Nanobody design against peptidase S51 dipeptidase E

The binder covered a surface near the C-terminal end of peptidase S51 dipeptidase E from Bifidobacterium, made up of beta strands, the loops around them and part of a helix. The structures and binding outcomes described here all came from computational prediction, and none was measured.

Target sequence: MKQLFLTSSFAEVADKVEDAAGDSLKGRTVAFIATANLPEESDWYVRDARKAFADLGCRIDELEISTADQDTIRKSLEEDELIYLSGGNTFFLLQELQKTGAGEQIKDQVNRGKLYIGESAGSVVTGPDIAYLEAMDPRSAAPDLTSTEGLNLVDFHPLPHYTEEPFAETNYQIIEQYRDSLPIVAITNSQVIRVCDRCLSIL

Starting nanobody sequence: QVQLQESGGGLVQAGGSLRLSCAASGSSFSTKYMGWYRQAPGKQRELVAVIFGSYTNYADSVKGRFTISRDNAKNTVYLQMDSLRPEDTAVYYCNADRVFFGGDSYWGQGTQVTVSS

The two are predicted to dock like this:
Amino acid sequence: MKQLFLTSSFAEVADKVEDAAGDSLKGRTVAFIATANLPEESDWYVRDARKAFADLGCRIDELEISTADQDTIRKSLEEDELIYLSGGNTFFLLQELQKTGAGEQIKDQVNRGKLYIGESAGSVVTGPDIAYLEAMDPRSAAPDLTSTEGLNLVDFHPLPHYTEEPFAETNYQIIEQYRDSLPIVAITNSQVIRVCDRCLSIL
Amino acid sequence: QVQLQESGGGLVQAGGSLRLSCAASGSSFSTKYMGWYRQAPGKQRELVAVIFGSYTNYADSVKGRFTISRDNAKNTVYLQMDSLRPEDTAVYYCNADRVFFGGDSYWGQGTQVTVSS
Repeated sequence: MKQLFLTSSFAEVADKVEDAAGDSLKGRTVAFIATANLPEESDWYVRDARKAFADLGCRIDELEISTADQDTIRKSLEEDELIYLSGGNTFFLLQELQKTGAGEQIKDQVNRGKLYIGESAGSVVTGPDIAYLEAMDPRSAAPDLTSTEGLNLVDFHPLPHYTEEPFAETNYQIIEQYRDSLPIVAITNSQVIRVCDRCLSIL
Repeated sequence: QVQLQESGGGLVQAGGSLRLSCAASGSSFSTKYMGWYRQAPGKQRELVAVIFGSYTNYADSVKGRFTISRDNAKNTVYLQMDSLRPEDTAVYYCNADRVFFGGDSYWGQGTQVTVSS
């Protein structure tokens, strides 16, 4: 059973994750992938997410896919009980997922029922294509990216930070440009897209 | 502009079934978000079921008893309501949204469902 918990700001909604998963996460291991943050100037949301998992009682396995060797990536994704991808630059994240093959491994694990938790960029990348995010994230951070095809874990396009400053104007522009051609699902910082196989809800 | 027209409501005995229909019309109707909400007297309007592409979601109180479906050719969404209970008595509203939870919402006028004991 495929399970995704897609957020704008994970720390703000972490209290919802155990109910959505149908079980406690205490003692569970999380493959904590903050790759999207690497080109960013600030990391406060990554630190907040790390604290949120610790407060849930999780054991954090820090996994930097851009530098880890292939055996480490494979072992962590296979053995850890949860997968988390942080916010940051979506195009850079996708580039690194493609270059390392971690994207296909994540898809395999999630399709086998491993819980995926995405934040901002980590939510967007699960869709069919990320090109719609160009107004929000600079594509220049990902000079080696050759395809904007996402992970295809969901068949809609997440749009995080809906109505939230400083993203509000950019979100409006994206919606105006794409709402008639793409199935967009927009969420605020306090909302979550929960996917459970063919069930979709906004928490 | 989208117009929504509900039909299929009525009076039914507990344990019975009804099928609600909501036909959508209007130019440029491209939204994939449609659903049913209900409002009992003195209560807030609550979600019953939503359909979006291949996804559905149901309120806990109706899971296993109600089924939402969509006929894209007729631009119509249906709510099959089985094993009806007196607590299901409400006005049922069809809803459509161009951007899920963030766009223009369109509502029908509602159809009454009354479940007698």

Residues are numbered sequentially along each chain, without an antibody numbering scheme. At the start, the binder's CDR2 lay against target D155, F156 and R198 to L200, while CDR3 reached from target I202 across to Y162 and R179. CDR1 touched the target around D180 and P183. Each step changed the binder and was compared with the parent sequence, the best design up to that point.

Step 1. The F52L+N57Y variant showed poorer predicted binding. In CDR2, F52 had rested on a hydrophobic patch formed by target F156, P183, V185 and L200, and N57 had touched target C199. Leucine is nonpolar too, but may have covered the patch less fully than a flat ring. The variant had no reliable pose in which to check this, and the starting sequence was kept.

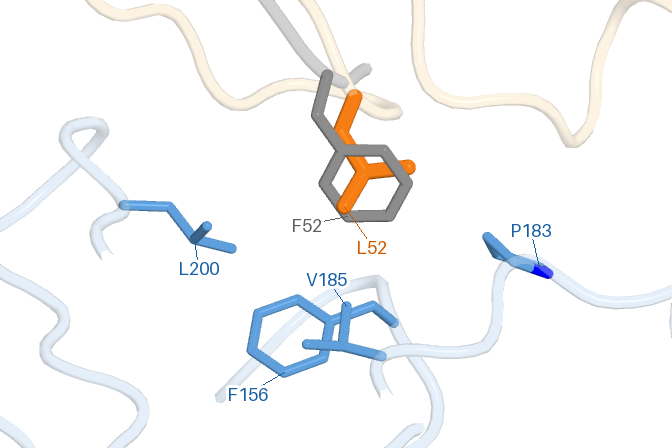
F52L beside target F156, P183, V185 and L200, with the old side chain in gray, the new one in orange and target residues in blue. In every panel, a dashed line is a polar contact in that particular model; the text follows the consensus of the predictions, so the two can differ.

Step 2. The predicted effect of S30G+Y55L+F101S was that binding got weaker. S30 had hydrogen-bonded to target D180, and F101 had leaned on target I202. Y55 had both hydrogen-bonded to the backbone of target D155 and packed against D155, F156, R198 and L200, a double role that a leucine side chain cannot play. With no dependable pose the cause stayed uncertain, and the parent sequence stood.

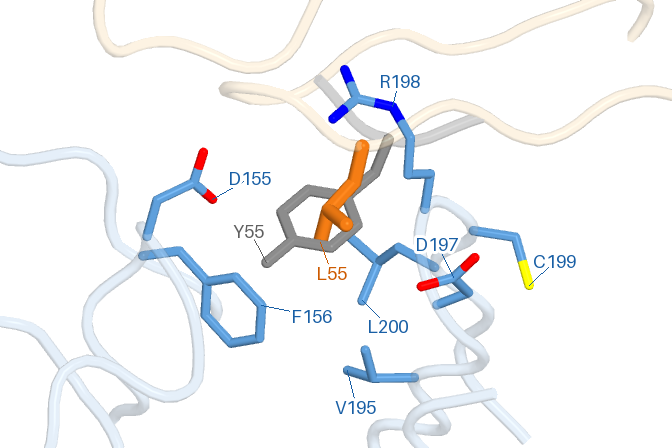
Y55L with target D155, F156, R198 and L200.

Step 3. For S30T+F52D+N57R, predicted affinity fell below that of the parent sequence. Threonine preserved the hydroxyl at position 30, and arginine put a long, charged side chain where N57 had met target C199. Aspartate in place of F52 seemed the likeliest problem, since burying a carboxylate on a hydrophobic patch is costly. The variant could not be placed with confidence and was dropped.

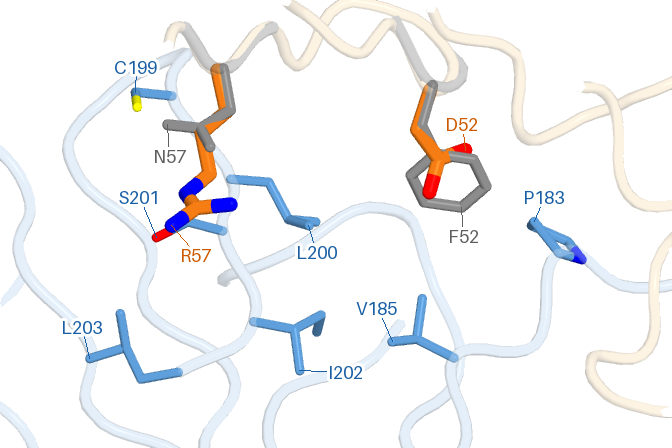
F52D+N57R laid onto the parent's pose, near target P183, V185, C199 and L200.

Step 4. Y33G+Y55T+F100Q was predicted to make the nanobody an inferior binder. Y33 had only grazed target I184, but F100 in CDR3 had packed against target V185, L200 and I202, nonpolar surroundings ill suited to a glutamine amide. Threonine at 55 was probably too short to stand in for tyrosine. No trustworthy pose emerged from the loss of these aromatic rings, and the parent sequence remained.

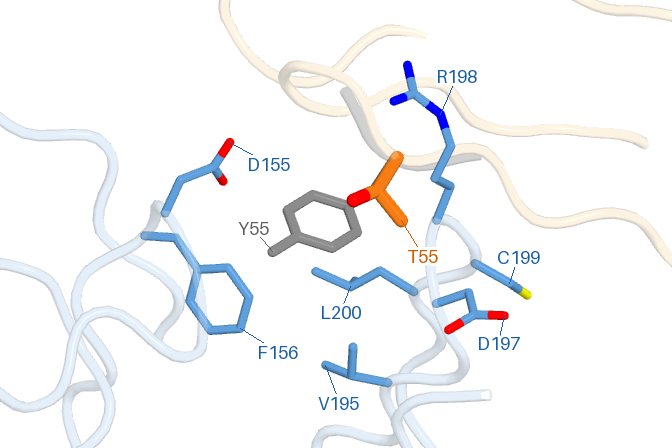
Y55T laid onto the parent's pose, near target D155, F156, R198 and L200.

Step 5. The F100Y+D104E variant showed better predicted binding. Y100 kept the packing on target V185, L200 and I202, and its backbone now hydrogen-bonded to the backbone of target I184 and A186. Binder R98 also came to lie against target R179, despite their like charges. Position 104 had no lasting target contact before or after. The gain may have come from CDR3 settling against the target strand, though neither change was tested alone. This variant became the parent sequence.

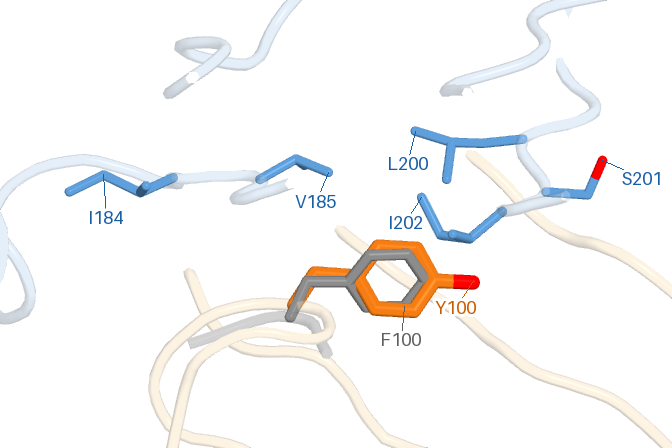
F100Y with target I184, V185, L200 and I202.

Step 6. With V99G+G102D, binding was expected to become much weaker. V99 had packed on target R179 and I184, and the backbone of G102 had hydrogen-bonded to target Y162. Glycine removed the side chain responsible for that packing, while aspartate may have restricted a bend that needed glycine's flexibility. The variant had no convincing pose and was discarded.

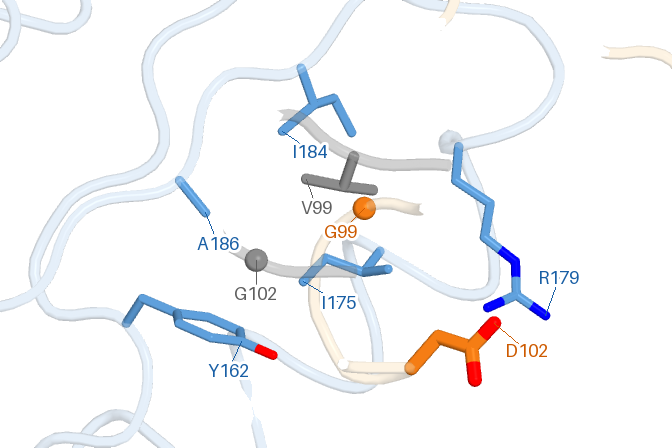
V99G+G102D laid onto the parent's pose, near target Y162, I175, R179 and I184.

Step 7. S54Y+N57T+F101M left predicted affinity diminished. In the parent sequence, S54 hydrogen-bonded to target D155, N57 touched target L200 and S201, and F101 lay on target Q191 and I202. A bulky tyrosine could hardly have put its hydroxyl where serine's had been, but without a reliable pose the changes could not be told apart. None was carried forward.

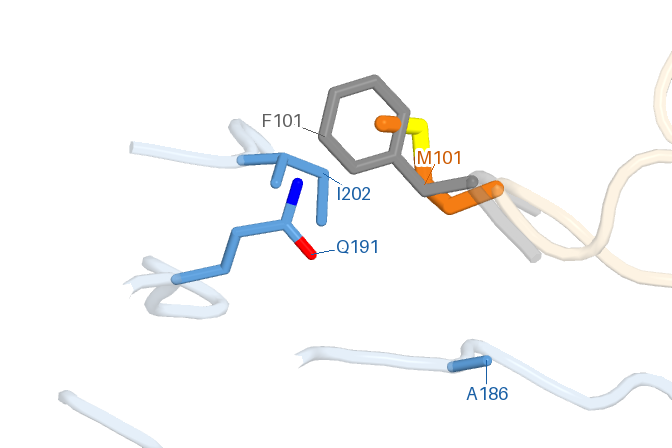
F101M with target A186, Q191 and I202.

Step 8. As a binder, Y55I+T56D was computed to be far inferior to the parent sequence. Isoleucine lacked the ring and hydroxyl with which Y55 had engaged the target. T56 had paired its backbone with that of target R198 and L200, and aspartate, which tends to disfavor strand geometry, may have unsettled this pairing. No dependable pose was found, and the parent sequence was unchanged.

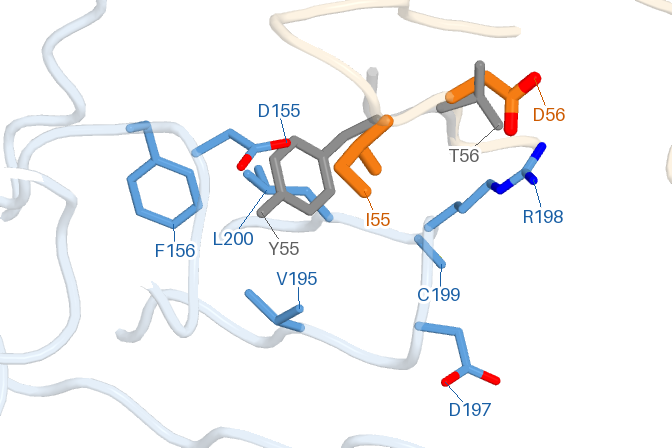
Y55I+T56D laid onto the parent's pose, near target D155, F156, R198 and L200.

Step 9. The T56W+Y100M+S105Q variant showed improved binding in the prediction. W56 retained the backbone bonds to target R198 and L200 and added packing on R198 and C199, while binder N57 gained a hydrogen bond to the L200 backbone. M100 reproduced the contacts of Y100, so a ring was evidently unnecessary there. Position 105 stayed out of steady contact. The broad indole was a plausible source of the gain, though it was not isolated. All three changes entered the parent sequence.

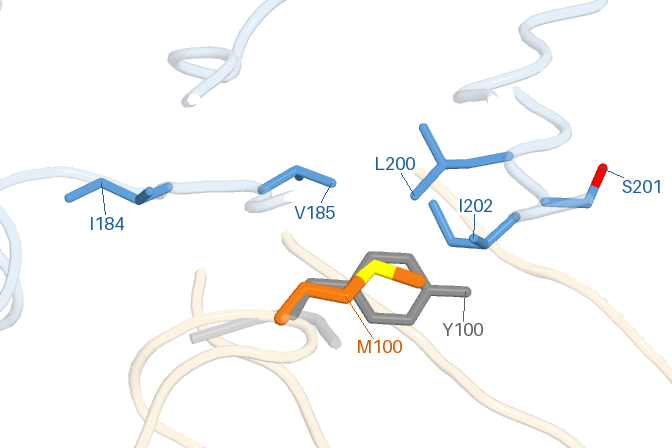
Y100M with target I184, V185, L200 and I202.

Step 10. The predicted effect of S30G+F101G was that binding got stronger. S30 no longer held a steady target contact, and G30 made none. G101 gave up the packing on target I202 and only brushed Y162, A186 and I202. The hydrogen bond to target Y162 passed from binder G102 to G103, V99 gained contact with target I175, and N57 lost its bond to target L200. The contacts did not clearly explain the gain, although a more flexible CDR3 may have seated itself better. This became the parent sequence. Both positions had also been changed in step 2, which made Y55L more suspect there.

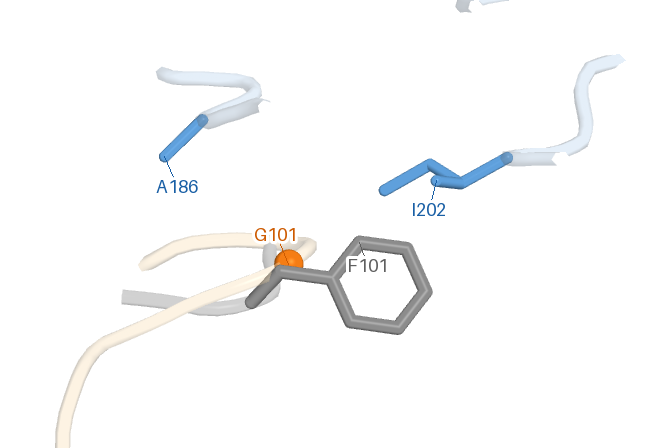
F101G with target A186 and I202.

Step 11. Under Y55R+W56F, predicted affinity dropped sharply. R55 formed a salt bridge with target D155 and a hydrogen bond to the D197 backbone, but lost tyrosine's bond to the D155 backbone and came near the positive charge of target K2. F56 kept the backbone pairing and the packing on target R198. However, both it and N57 lost touch with target C199, and S54 lost a hydrogen bond to R198. The salt bridge apparently could not offset all this, and the parent sequence was kept.

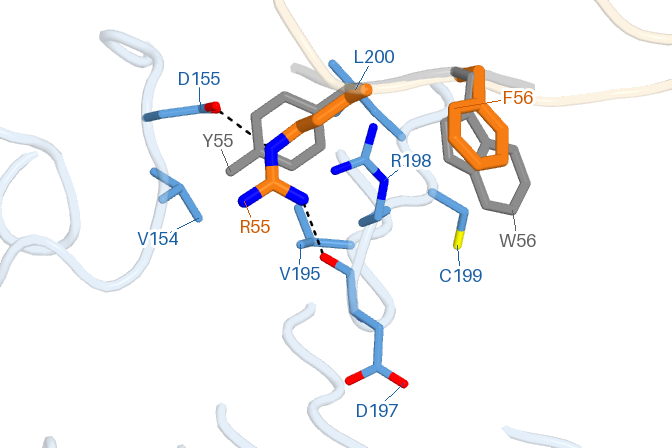
Y55R+W56F with target D155, D197, R198, C199 and L200.

Step 12. S54L+N57L was predicted to make a much poorer binder than the parent sequence. L54 packed on target R198 but could not replace serine's hydrogen bonds to D155 and R198. L57 traded target C199 for L200, S201 and I202. Meanwhile, binder M100 lost its packing on L200 and I202, and F52 lost target P183. CDR1 picked up contacts with target D180 and I184, yet the new contacts seemed to come at the expense of the central ones. The variant was set aside.

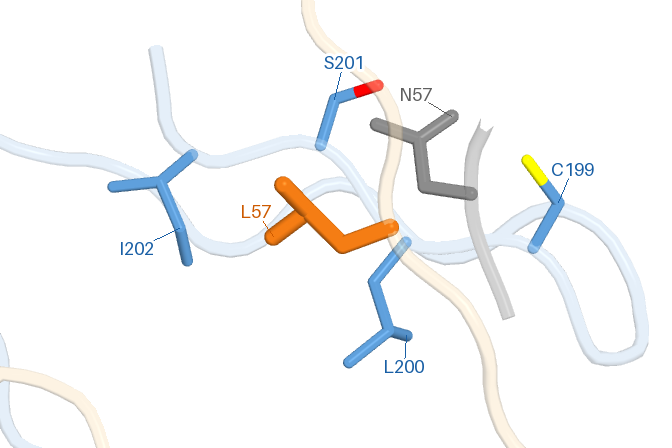
N57L with target C199, L200, S201 and I202.

Step 13. The S54G+M100Y+G101M variant showed weaker predicted binding. G54 reached target R198 through its backbone but lost the bond to D155. Y100 matched the contacts of M100, and M101 packed on target I202, with the Y162 bond returning to binder G102. F52 lost target L200, and N57 exchanged its contact with target C199 for a hydrogen bond to S201. The missing serine hydroxyl or the reversal of the CDR3 shift could have been responsible. The parent sequence stood.

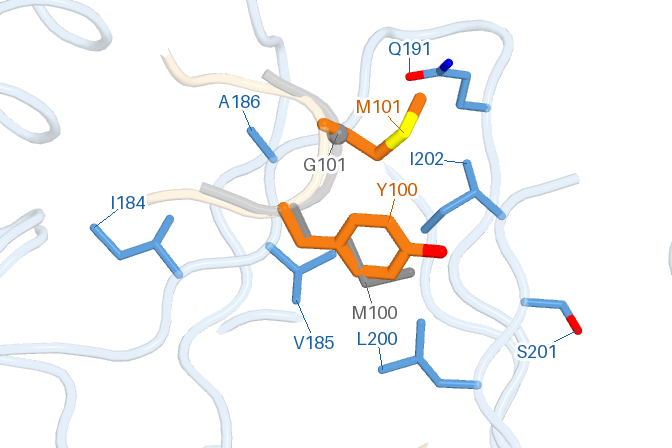
M100Y+G101M with target I184, V185, A186, L200 and I202.

Step 14. K32Q+F52T+V99A was expected to weaken binding greatly. Q32 still lay on target P183, but T52 held no steady contact with the patch F52 had covered. A99 lost target I175 and scarcely reached I184. The binder shifted, breaking the bonds from Y55 to target D155 and from G103 to target Y162, though F29 and N57 found new contacts. Shrinking the two hydrophobic side chains probably undermined the pose, and the changes were not kept.

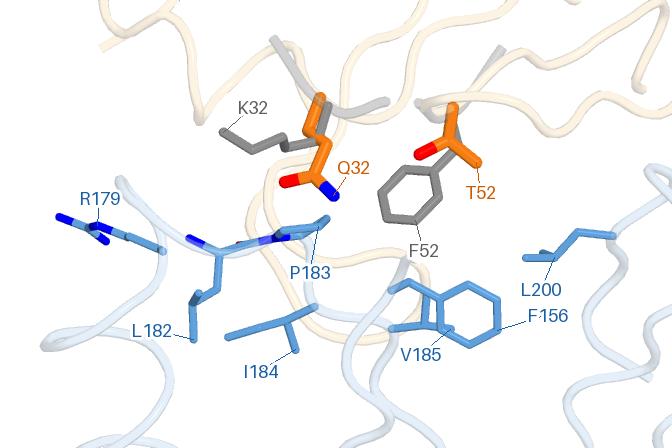
F52T+K32Q with target F156, P183, V185 and L200.

Step 15. For S54D+Y55V, predicted affinity was far below that of the parent sequence. Aspartate placed a negative charge where S54 had bonded to target D155, inviting repulsion, and valine removed the ring and hydroxyl of Y55. Either could have contributed, but there was no reliable pose to inspect. The parent sequence was retained.

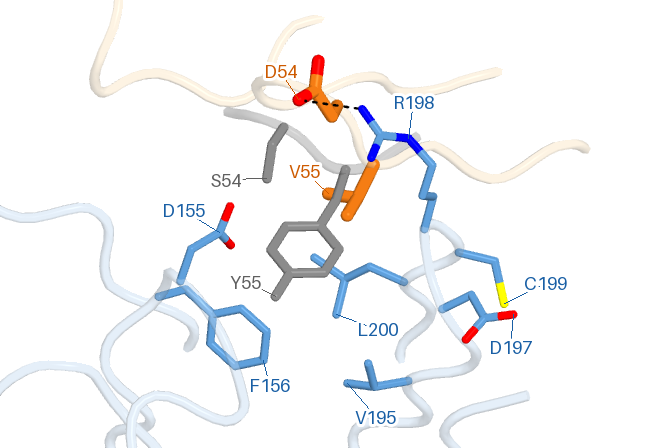
Y55V+S54D laid onto the parent's pose, near target D155, F156, R198 and L200.

The best design was the one from step 10, carrying S30G+T56W+F100M+F101G+D104E+S105Q relative to the start. Its interface was modelled with confidence, and its predicted binding was far better than that of the starting nanobody.

Final sequence: QVQLQESGGGLVQAGGSLRLSCAASGSSFGTKYMGWYRQAPGKQRELVAVIFGSYWNYADSVKGRFTISRDNAKNTVYLQMDSLRPEDTAVYYCNADRVMGGGEQYWGQGTQVTVSS

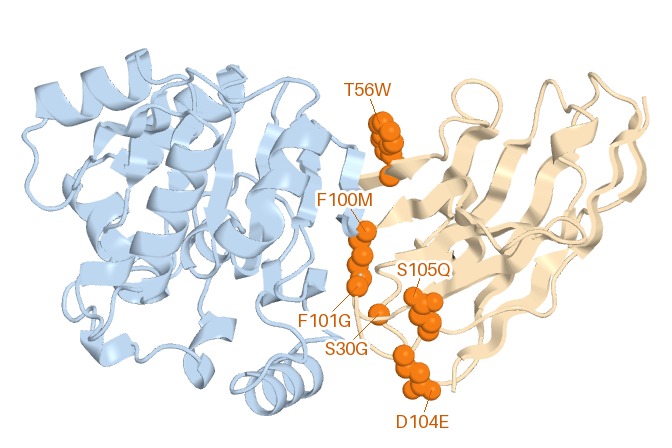
The final complex, with the target in pale blue, the binder in pale orange and the side chains that differ from the start as orange spheres.

The predictions favored a binder that paired its backbone with the target in two places, through position 56 at target R198 and L200 and through position 100 at target I184 and A186, and covered the hydrophobic surface between them. In CDR2, that meant an aromatic F52 on the patch around target F156 and V185, a small hydroxyl-bearing S54 beside D155, Y55 for both packing and hydrogen bonding, and a broad W56 over R198 and C199. In CDR3, they favored V99 against target I175 and I184, a large, mostly nonpolar residue at 100 (methionine and tyrosine made the same contacts), and glycines at 101 to 103 near target Y162.

They disfavored smaller or charged residues at binder position 52, smaller ones at 99, and every replacement tried at 54, 55 and 57. Extra hydrophobic contact or a new salt bridge did not help when existing contacts were lost along with it. Because every step combined changes, these preferences for individual positions remain inferences.